Reshaping an antibody interface on a FAS1-like dehydratase domain

The target is a FAS1-like dehydratase domain-containing protein from Bacillaceae: MTQLLEGRRSEVVDITVTEQMVRDYLEVIGADMEQLHIPVTMPFIFWHKLETPWLHNAGTLVHGEQAFMTHVPLSIGSTYQCHVEVKRARTKGSMQFLEHVLEVKDGDQLMCESISTIIVIGGGSK

The starting binder is an antibody Fv: VH: EVQLVESGGGLVQPGGSLRLSCAASGFIFFLLLAHWVRQAPGKGLEWVASIVSFLGLIYYADSVKGRFTISADTSKNTAYLQMNSLRAEDTAVYYCARLKNLFGSYYWGQGTLVTVSS VL: DIQMTQSPSSLSASVGDRVTITCRASQSISSYLAWYQQKPGKAPKLLIYSASTLQSGVPSRFSGSRSGTDFTLTISSLQPEDFATYYCQQRYRIPRTFGQGTKVEIK

The predicted pose of the binder on its target:
């Protein structure tokens, strides 16, 4: 029986976007460093501060599609409330397609989203 | 603790090919960031190639462009360096470095020796 | 490409000495410079990133500084385990070039 994963979500974590964090991200992706700005792709790395236990021992994981949505640009020095949730899950054979949405909020304002499709192959017994 | 294990080095003739692997434990697979750095015997360090898999970004040193291909297999938490058309000057210990945390820190492997000689 | 020129190429020092190694970038790299320590037969070990930020677990006798395009690694009181080769690396732009290295030897 495939475990139902739709609706699984992390705890909300406060993440402060520091100048150093932006510099480190730009360095990692090989961007030119002449002008400091927050790339629209940066929210993806906030996942390192979140827990997604449903992916532990879930089987073989493959990173599928990746998308980003910016509604309101982030600011350096600001603190945002971040979490990740499985917004949609579908099964095809032995594969599960899990759409993970990492939301970055300022109070009730949704600032931006990192949308990652994770494909789980096999597994699911625990 | 995360460990990196490079493998695939060996002795090869000029014009030959080798495939290096860099396997890791404990990473979240979708943050597969890997760098290959080499060191010729008695010489300094030289950056070779980098991959940022979740963005599809790949970078090569000019000395290896067209001959080397970096790739990643997220299902195996492994980065690869396919080395074709090898030359004597490619002789080096090849190190893999993979992102340890979000900012500034990397794990390094033990290195794998590639010798290109007749 | 950004050239990184290290000075000196080698030095001899005694335990307890203050050691200074410099690295000059051929153009501005802001603070995107890392320092590595390498012992024979071992992988490089990151000491300092972002010019002056000490990597976790690195002894406080190591420090880094920047003045324009000139970067300095300082070991305030050399210890026996510090005899090694030290490299700078710019992380500002691809290709991420290294300095040629500075070998620190026992006097």
């Amino acid at each position: 029986m495939t475990q139902l994963l739709e609706g699984r979500r992390s705890e909300v974590v406060d993440i402060t976007v520091t100048e150093q964090m932006v510099r480190d991200y730009l360095e990692v992706i090989g961007a030119d460093m002449e002008q400091l700005h927050i790339p629209v792709t940066m929210p993806f790395i906030f996942w390192h501060k979140l827990e997604t236990p449903w992916l532990h021992n879930a089987g073989t994981l493959v990173h599928g599609e990746q998308a980003f949505m910016t509604h309101v640009p982030l600011s350096i020095g600001s603190t945002y409330q971040c979490h990740v949730e499985v917004k949609r899950a579908r099964t095809k054979g032995s594969m599960q397609f899990l759409e993970h949405v990492l939301e970055v909020k300022d109070g009730d304002q949704l600032m931006c989203e990192s949308i990652s499709t994770i494909i789980v192959i096999g597994g699911g017994s625990k | 603790e995360v460990q990196l294990v490079e493998s695939g080095g060996g002795l090869v003739q000029p014009g030959g090919s080798l495939r290096l692997s860099c396997a890791a434990s404990g990473f979240i697979f979708f943050l597969l960031l890997a760098h290959w750095v080499r060191q010729a015997p008695g010489k300094g360090l030289e950056w070779v190639a980098s991959i940022v898999s979740f963005l599809g970004l790949i970078y090569y040193a000019d000395s290896v462009k067209g001959r080397f291909t970096i790739s990643a297999d997220t299902s195996k938490n492994t980065a690869y360096l396919q080395m074709n058309s090898l030359r004597a000057e490619d002789t080096a210990v090849y190190y893999c470095a993979r992102l340890k945390n979000l900012f500034g820190s990397y794990y390094w492997g033990q290195g794998t020796l590639v010798t290109v000689s007749s | 490409d950004i050239q990184m020129t290290q000075s000196p190429s080698s030095l001899s020092a005694s335990v307890g000495d203050r050691v200074t190694i410099t690295c000059r970038a051929s153009q501005s790299i802001s603070s995107y410079l890392a320092w590595y320590q390498q012992k024979p037969g071992k992988a490089p070990k990151l000491l300092i990133y972002s010019a002056s930020t000490l990597q976790s677990g690195v002894p406080s006798r190591f420090s880094g500084s920047r003045s324009g395009t000139d970067f300095t690694l300082t070991i305030s009181s050399l210890q026996p385990e510090d005899f090694a080769t030290y490299y700078c690396q710019q992380r500002y732009r691809i290709p991420r070039t290294f300095g040629q290295g500075t070998k620190v030897e026992i006097k």

The site centers on two helical stretches of the target. One presents Asp24 and Glu27 beside the nonpolar Val28 and Ile29, and the other presents Phe44, Ile45, Trp47 and His48. A loop carrying Gly30, Met33 and Glu34 and a strand carrying Leu61 and His63 border them.

Antibody residues are marked HC (heavy chain) or LC (light chain) and numbered sequentially along each chain; unmarked residues belong to the target. Each design modifies the best one so far, the incumbent. All structures and binding effects are computed, and none has been checked by experiment.

We begin with HC V52S and HC L99G, which replace a valine resting on Ile29 and a leucine resting on Val28. The pair is predicted to weaken binding. Neither new residue holds a contact, the pose shifts, and HC Tyr59 loses its hydrogen bond to the Ile29 backbone. Serine and glycine probably offer too little nonpolar surface to cover this patch. The starting design stays.

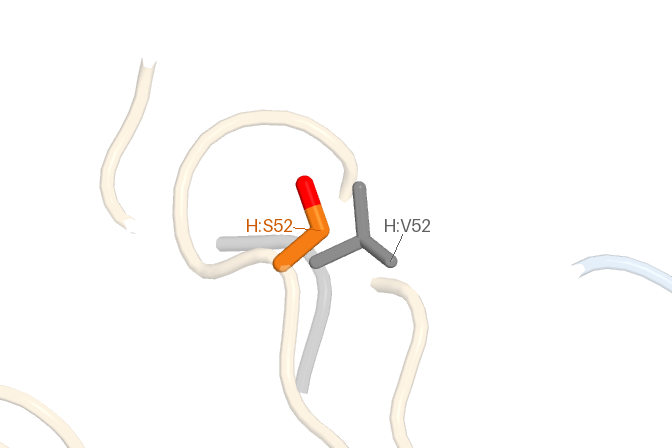
HC V52S, with the old binder laid onto the new pose and no target residue near enough to draw; close-ups show old side chains in gray, new ones in orange and target residues in blue. Only one of the repeated predictions is pictured each time, with dashes for its possible hydrogen bonds; the description keeps to bonds found in a majority of the models.

Next come HC N101T, where asparagine grazes His48, and LC I94Y, where isoleucine has no lasting contact. These changes are predicted to stabilize the complex, and both are kept. HC Thr101 settles against His48, while LC Tyr94 lies on Gly30 and hydrogen-bonds to the Val28 backbone. Glycine leaves room for a ring to approach the main chain, which may suit tyrosine, though either change could drive the gain.

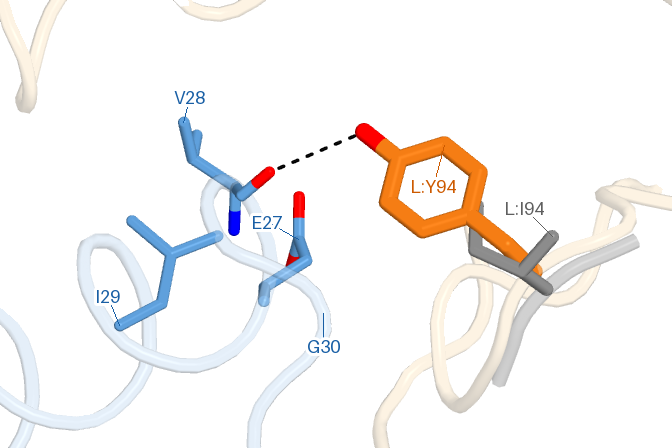
LC I94Y with target Glu27, Val28, Ile29 and Gly30.

The following design combines HC F29S, L31M and L102F. In the incumbent, HC Phe29 has no stable partner, HC Leu31 meets Phe44, Ile45 and His48, and HC Leu102 meets Met21 and Ile45. Binding is predicted to strengthen, making this the incumbent. HC Ser29 skims Leu61, and HC Met31 contacts Phe44, Trp47 and His48. HC Phe102 spans Tyr25, Val28, Ile45 and His48, with a backbone hydrogen bond to His48. A fuller fit between the helices is a plausible reason, but no change is isolated.

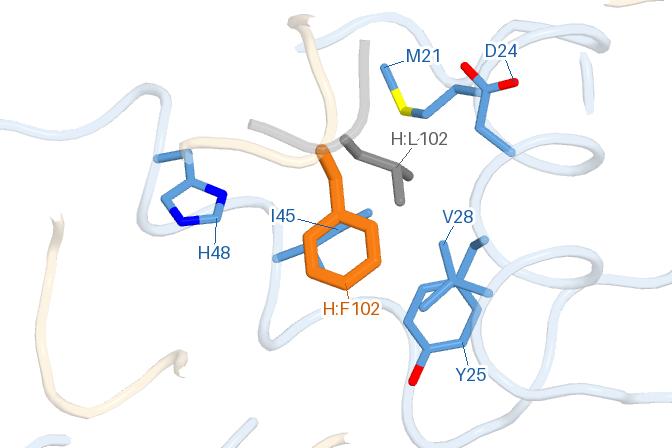
HC L102F with target Met21, Tyr25, Val28, Ile45 and His48.

HC L33V shortens a side chain on Val28, and LC Y92W replaces a tyrosine that touches Met33 and hydrogen-bonds to Glu34. Together they are predicted to stabilize the complex and are carried forward. HC Val33 still reaches Val28, now joined by HC Leu99, and LC Trp92 lies across Met33 and Glu34. The broader ring and closer fit around Val28 may outweigh the lost hydrogen bond.

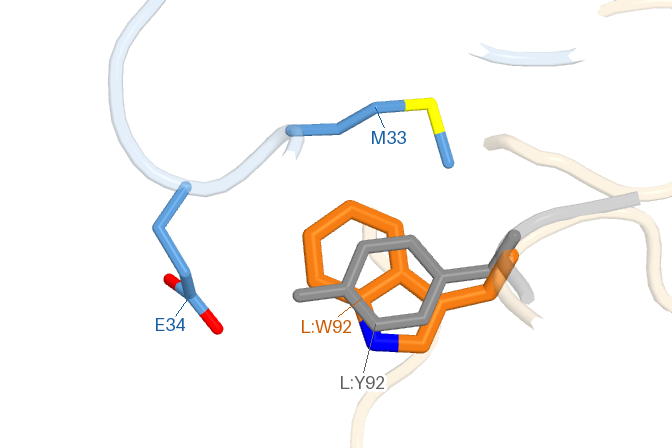
LC Y92W with target Met33 and Glu34.

HC F30Y, HC L99F and LC Y94F come next. HC Phe30 nestles among Phe44, Trp47, His63 and Ile118, HC Leu99 touches Val28, and LC Tyr94 sits on Gly30 while bonding to the Val28 backbone. This set is predicted to weaken binding and is dropped. HC Tyr30 gains a hydrogen bond to Trp47 but leaves Phe44 and His63. HC Phe99 keeps Val28, and LC Phe94 keeps Gly30 but loses the bond. A hydroxyl may be unwelcome in the aromatic cluster yet useful beside the target's backbone.

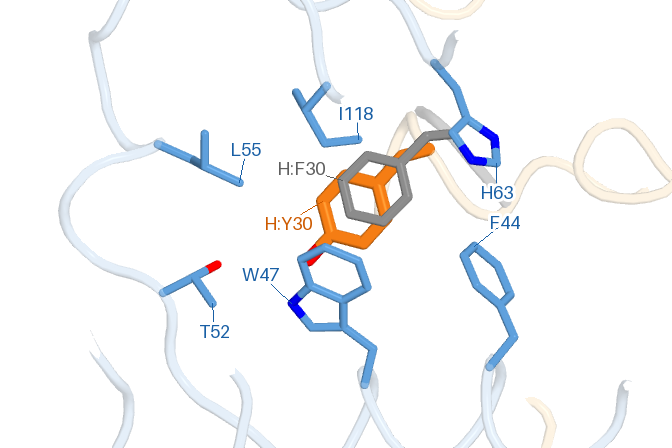
HC F30Y with target Phe44, Trp47, Leu55, His63 and Ile118.

HC L55P and Y59P alter a leucine contacting Ile29 and Thr41 and the tyrosine bonded to the Ile29 backbone. The design is predicted to destabilize the complex severely, so the incumbent stands. HC Pro55 retains only Ile29, HC Pro59 has no steady partner, and HC Phe30 and HC Met31 lose some aromatic contacts. Proline cannot replace the tyrosine's hydrogen bond, and its restricted backbone may also distort CDR-H2.

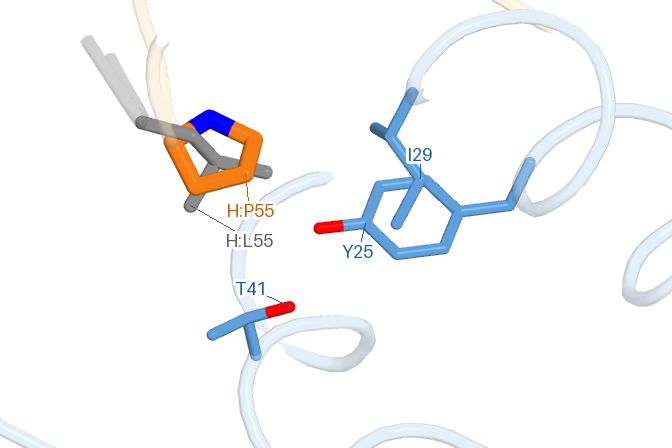
HC L55P with target Tyr25, Ile29 and Thr41.

HC Y106W enlarges a ring that only brushes Val28, while LC Y49N replaces a framework tyrosine with no consistent contact. Predicted binding is essentially unchanged, and neither is adopted. HC Trp106 still just brushes Val28, and LC Asn49 grazes Glu27. Both seem too loosely engaged to matter much.

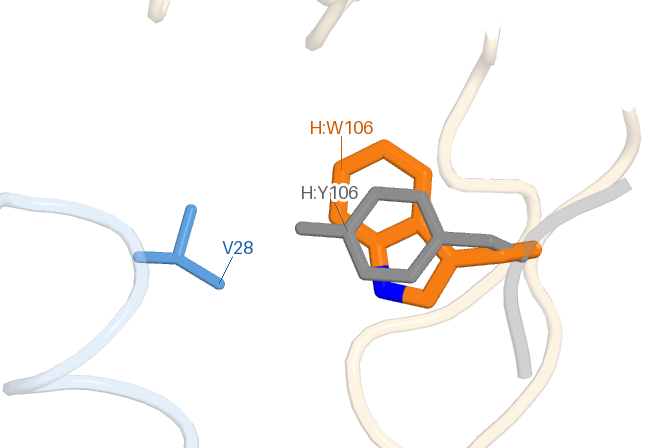
HC Y106W with target Val28.

Another design joins HC V33G and HC L99I, both at residues touching Val28, with LC Y49F at the unengaged framework tyrosine. It is predicted to weaken binding and is set aside. HC Ile99 maintains its contact and LC Phe49 skims Gln20, but HC Gly33 no longer reaches the target. The likeliest cost is a gap beside Val28 where the valine used to be.

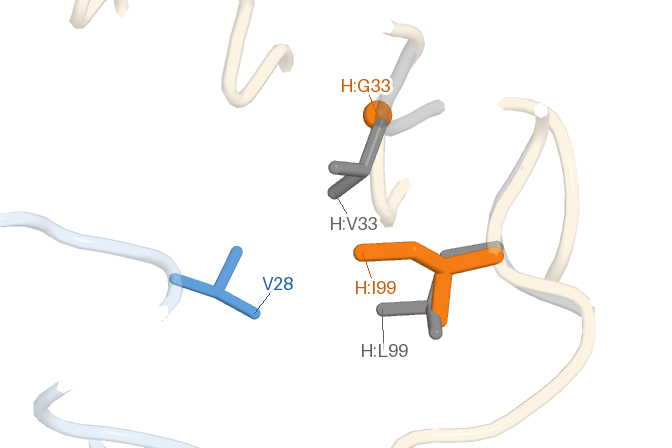
HC L99I and HC V33G with target Val28.

HC V52L, Y59N and F103Y change the valine on Val28 and Ile29, the tyrosine bonded to Ile29, and a phenylalanine against Met21, Ile45, His48 and Lys49. The combination is predicted to destabilize the complex and is not retained. HC Leu52 preserves its contacts, but HC Asn59 loses the bond and HC Tyr103 loses Ile45. Asparagine can donate a hydrogen bond but is probably too short to make this one.

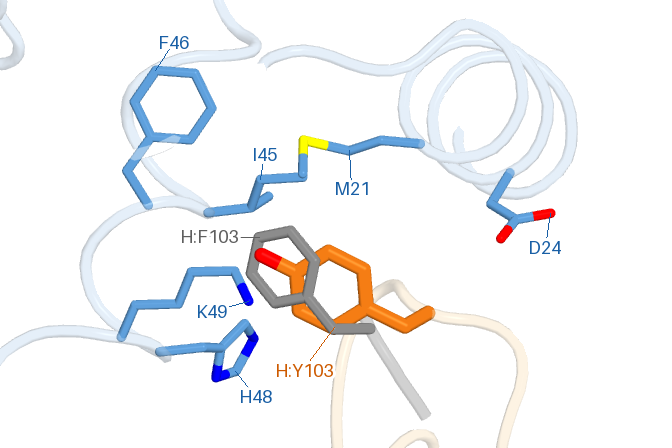
HC F103Y with target Met21, Ile45, His48 and Lys49.

HC F102Y adds a hydroxyl to the ring on Tyr25, Val28 and Ile45. It comes with LC Y32N, replacing a tyrosine that hydrogen-bonds to Arg23 and also touches Glu27 and Met33. The predicted stability of the complex stays about level, and the incumbent remains. HC Tyr102 merely grazes His48, while LC Asn32 bonds to Glu27 and keeps Met33. The contacts do not explain why so much lost packing costs so little.

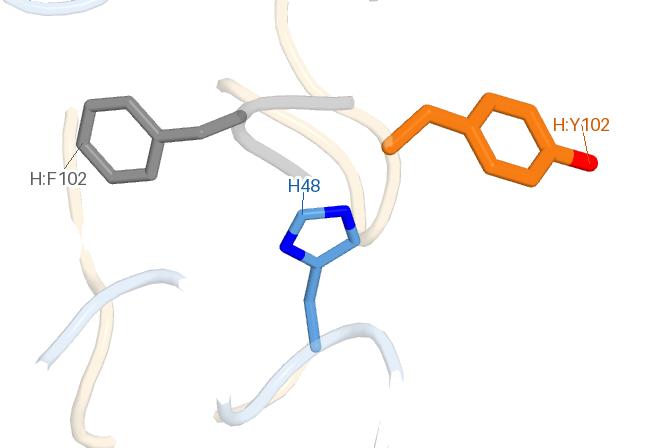
HC F102Y with target His48, the old binder laid onto the new pose.

HC I28Y and F54W enlarge residues lying against His48 and Phe44, respectively. They are predicted to leave binding much the same and are not kept. HC Tyr28 contacts Leu61 instead, and HC Trp54 holds Phe44 while adding packing and a hydrogen bond with Tyr25. However, HC Phe30 loses Phe44 and Trp47, so gains and losses may cancel.

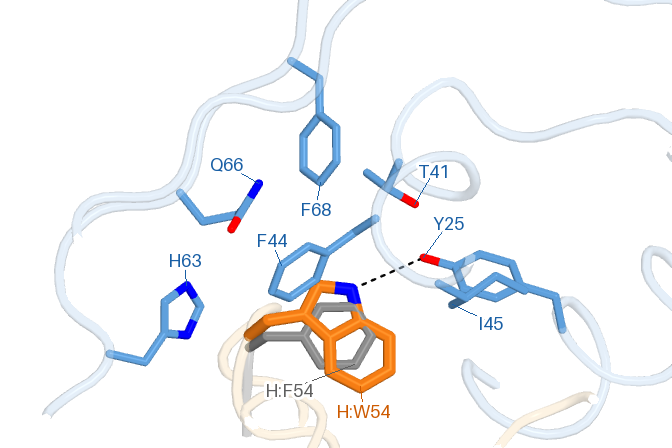
HC F54W with target Tyr25, Thr41, Phe44 and Ile45.

HC V52G and Y59A trim the valine covering Val28 and Ile29 and the tyrosine bonded to the Ile29 backbone. Binding is predicted to weaken sharply, and the design is discarded. Neither small residue keeps a contact, and HC Phe54 leaves Phe44. Every replacement of HC Tyr59 so far loses the bond and accompanies a setback, suggesting that it is an anchor, although it never changes alone.

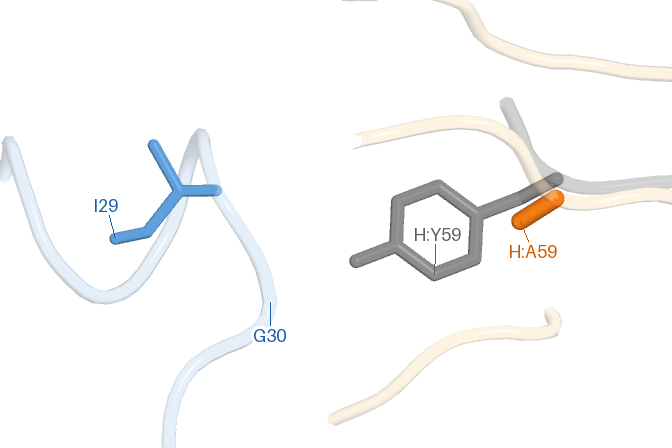
HC Y59A with target Ile29 and Gly30.

HC L57V shortens a leucine on Ile29, and LC Y49K revisits the framework tyrosine that lacks a steady partner. The pair is predicted to strengthen binding and becomes the incumbent. HC Val57 now only skims Ile29, but LC Lys49 forms a salt bridge with Asp24. Lysine offers reach and positive charge that tyrosine, asparagine and phenylalanine do not combine, making the bridge the likelier source of the gain.

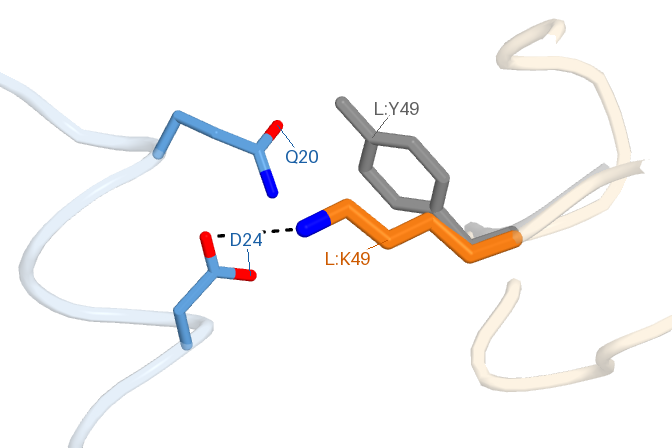
LC Y49K with target Gln20 and Asp24.

HC F102N, LC R93H and LC R96S replace the ring on Tyr25, Val28 and Ile45, an arginine grazing Glu34, and an arginine bonded to the Glu27 backbone. They are predicted to destabilize the complex greatly and are rejected. HC Asn102 just brushes His48, and neither new LC residue holds a contact. Since tyrosine at HC 102 sheds the same packing in a design with little predicted cost, losing the arginines near acidic residues may well matter here.

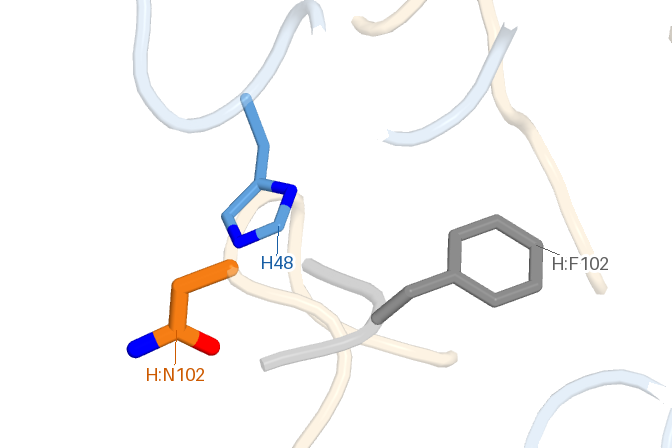
HC F102N with target His48, the old binder laid onto the new pose.

The best design overall carries HC F29S, L31M, L33V, L57V, N101T and L102F, with LC Y49K, Y92W and I94Y. It is predicted to bind far more strongly than the start, with a confidently modeled interface.

Its sequence is: VH: EVQLVESGGGLVQPGGSLRLSCAASGFISFMLVAHWVRQAPGKGLEWVASIVSFLGVIYYADSVKGRFTISADTSKNTAYLQMNSLRAEDTAVYYCARLKTFFGSYYWGQGTLVTVSS VL: DIQMTQSPSSLSASVGDRVTITCRASQSISSYLAWYQQKPGKAPKLLIKSASTLQSGVPSRFSGSRSGTDFTLTISSLQPEDFATYYCQQRWRYPRTFGQGTKVEIK

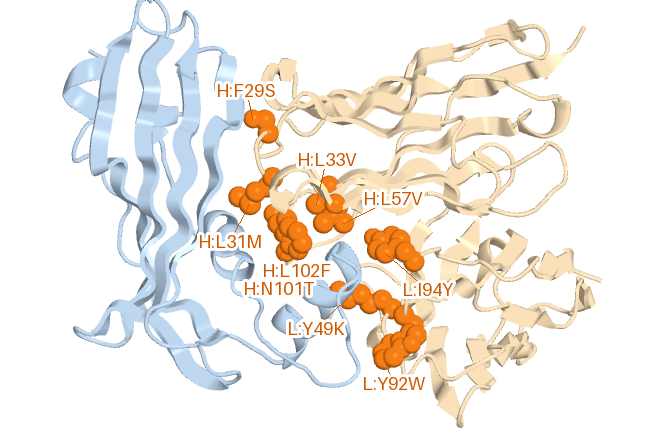
The whole final complex, with the target in pale blue, the binder in pale orange and side chains that differ from the start as orange spheres.

For this target, the predictions favor nonpolar cover over Val28 and Ile29, supplied by aliphatic residues at HC 33, 52 and 55. Around Phe44, Ile45, Trp47 and His48, they favor phenylalanine at HC 30 and 103, supported by HC Met31, Thr101 and Phe102. Tyrosine at HC 102 appears tolerable.

The target's backbone from Glu27 to Ile29 calls for long hydrogen-bond donors: LC Arg96, LC Tyr94 and HC Tyr59. Its acidic side chains suit positive partners, with LC Lys49 at Asp24 and LC Arg91 at Glu27, while LC Trp92 covers Met33 and Glu34.

Because the changes come in groups, these individual preferences remain inferences. The predictions argue against shrinking the nonpolar contacts to glycine or serine, putting prolines in CDR-H2, and removing the donors that reach the target's backbone. Extra bulk at HC 28, 54 and 106 brings no predicted benefit in the combinations tried.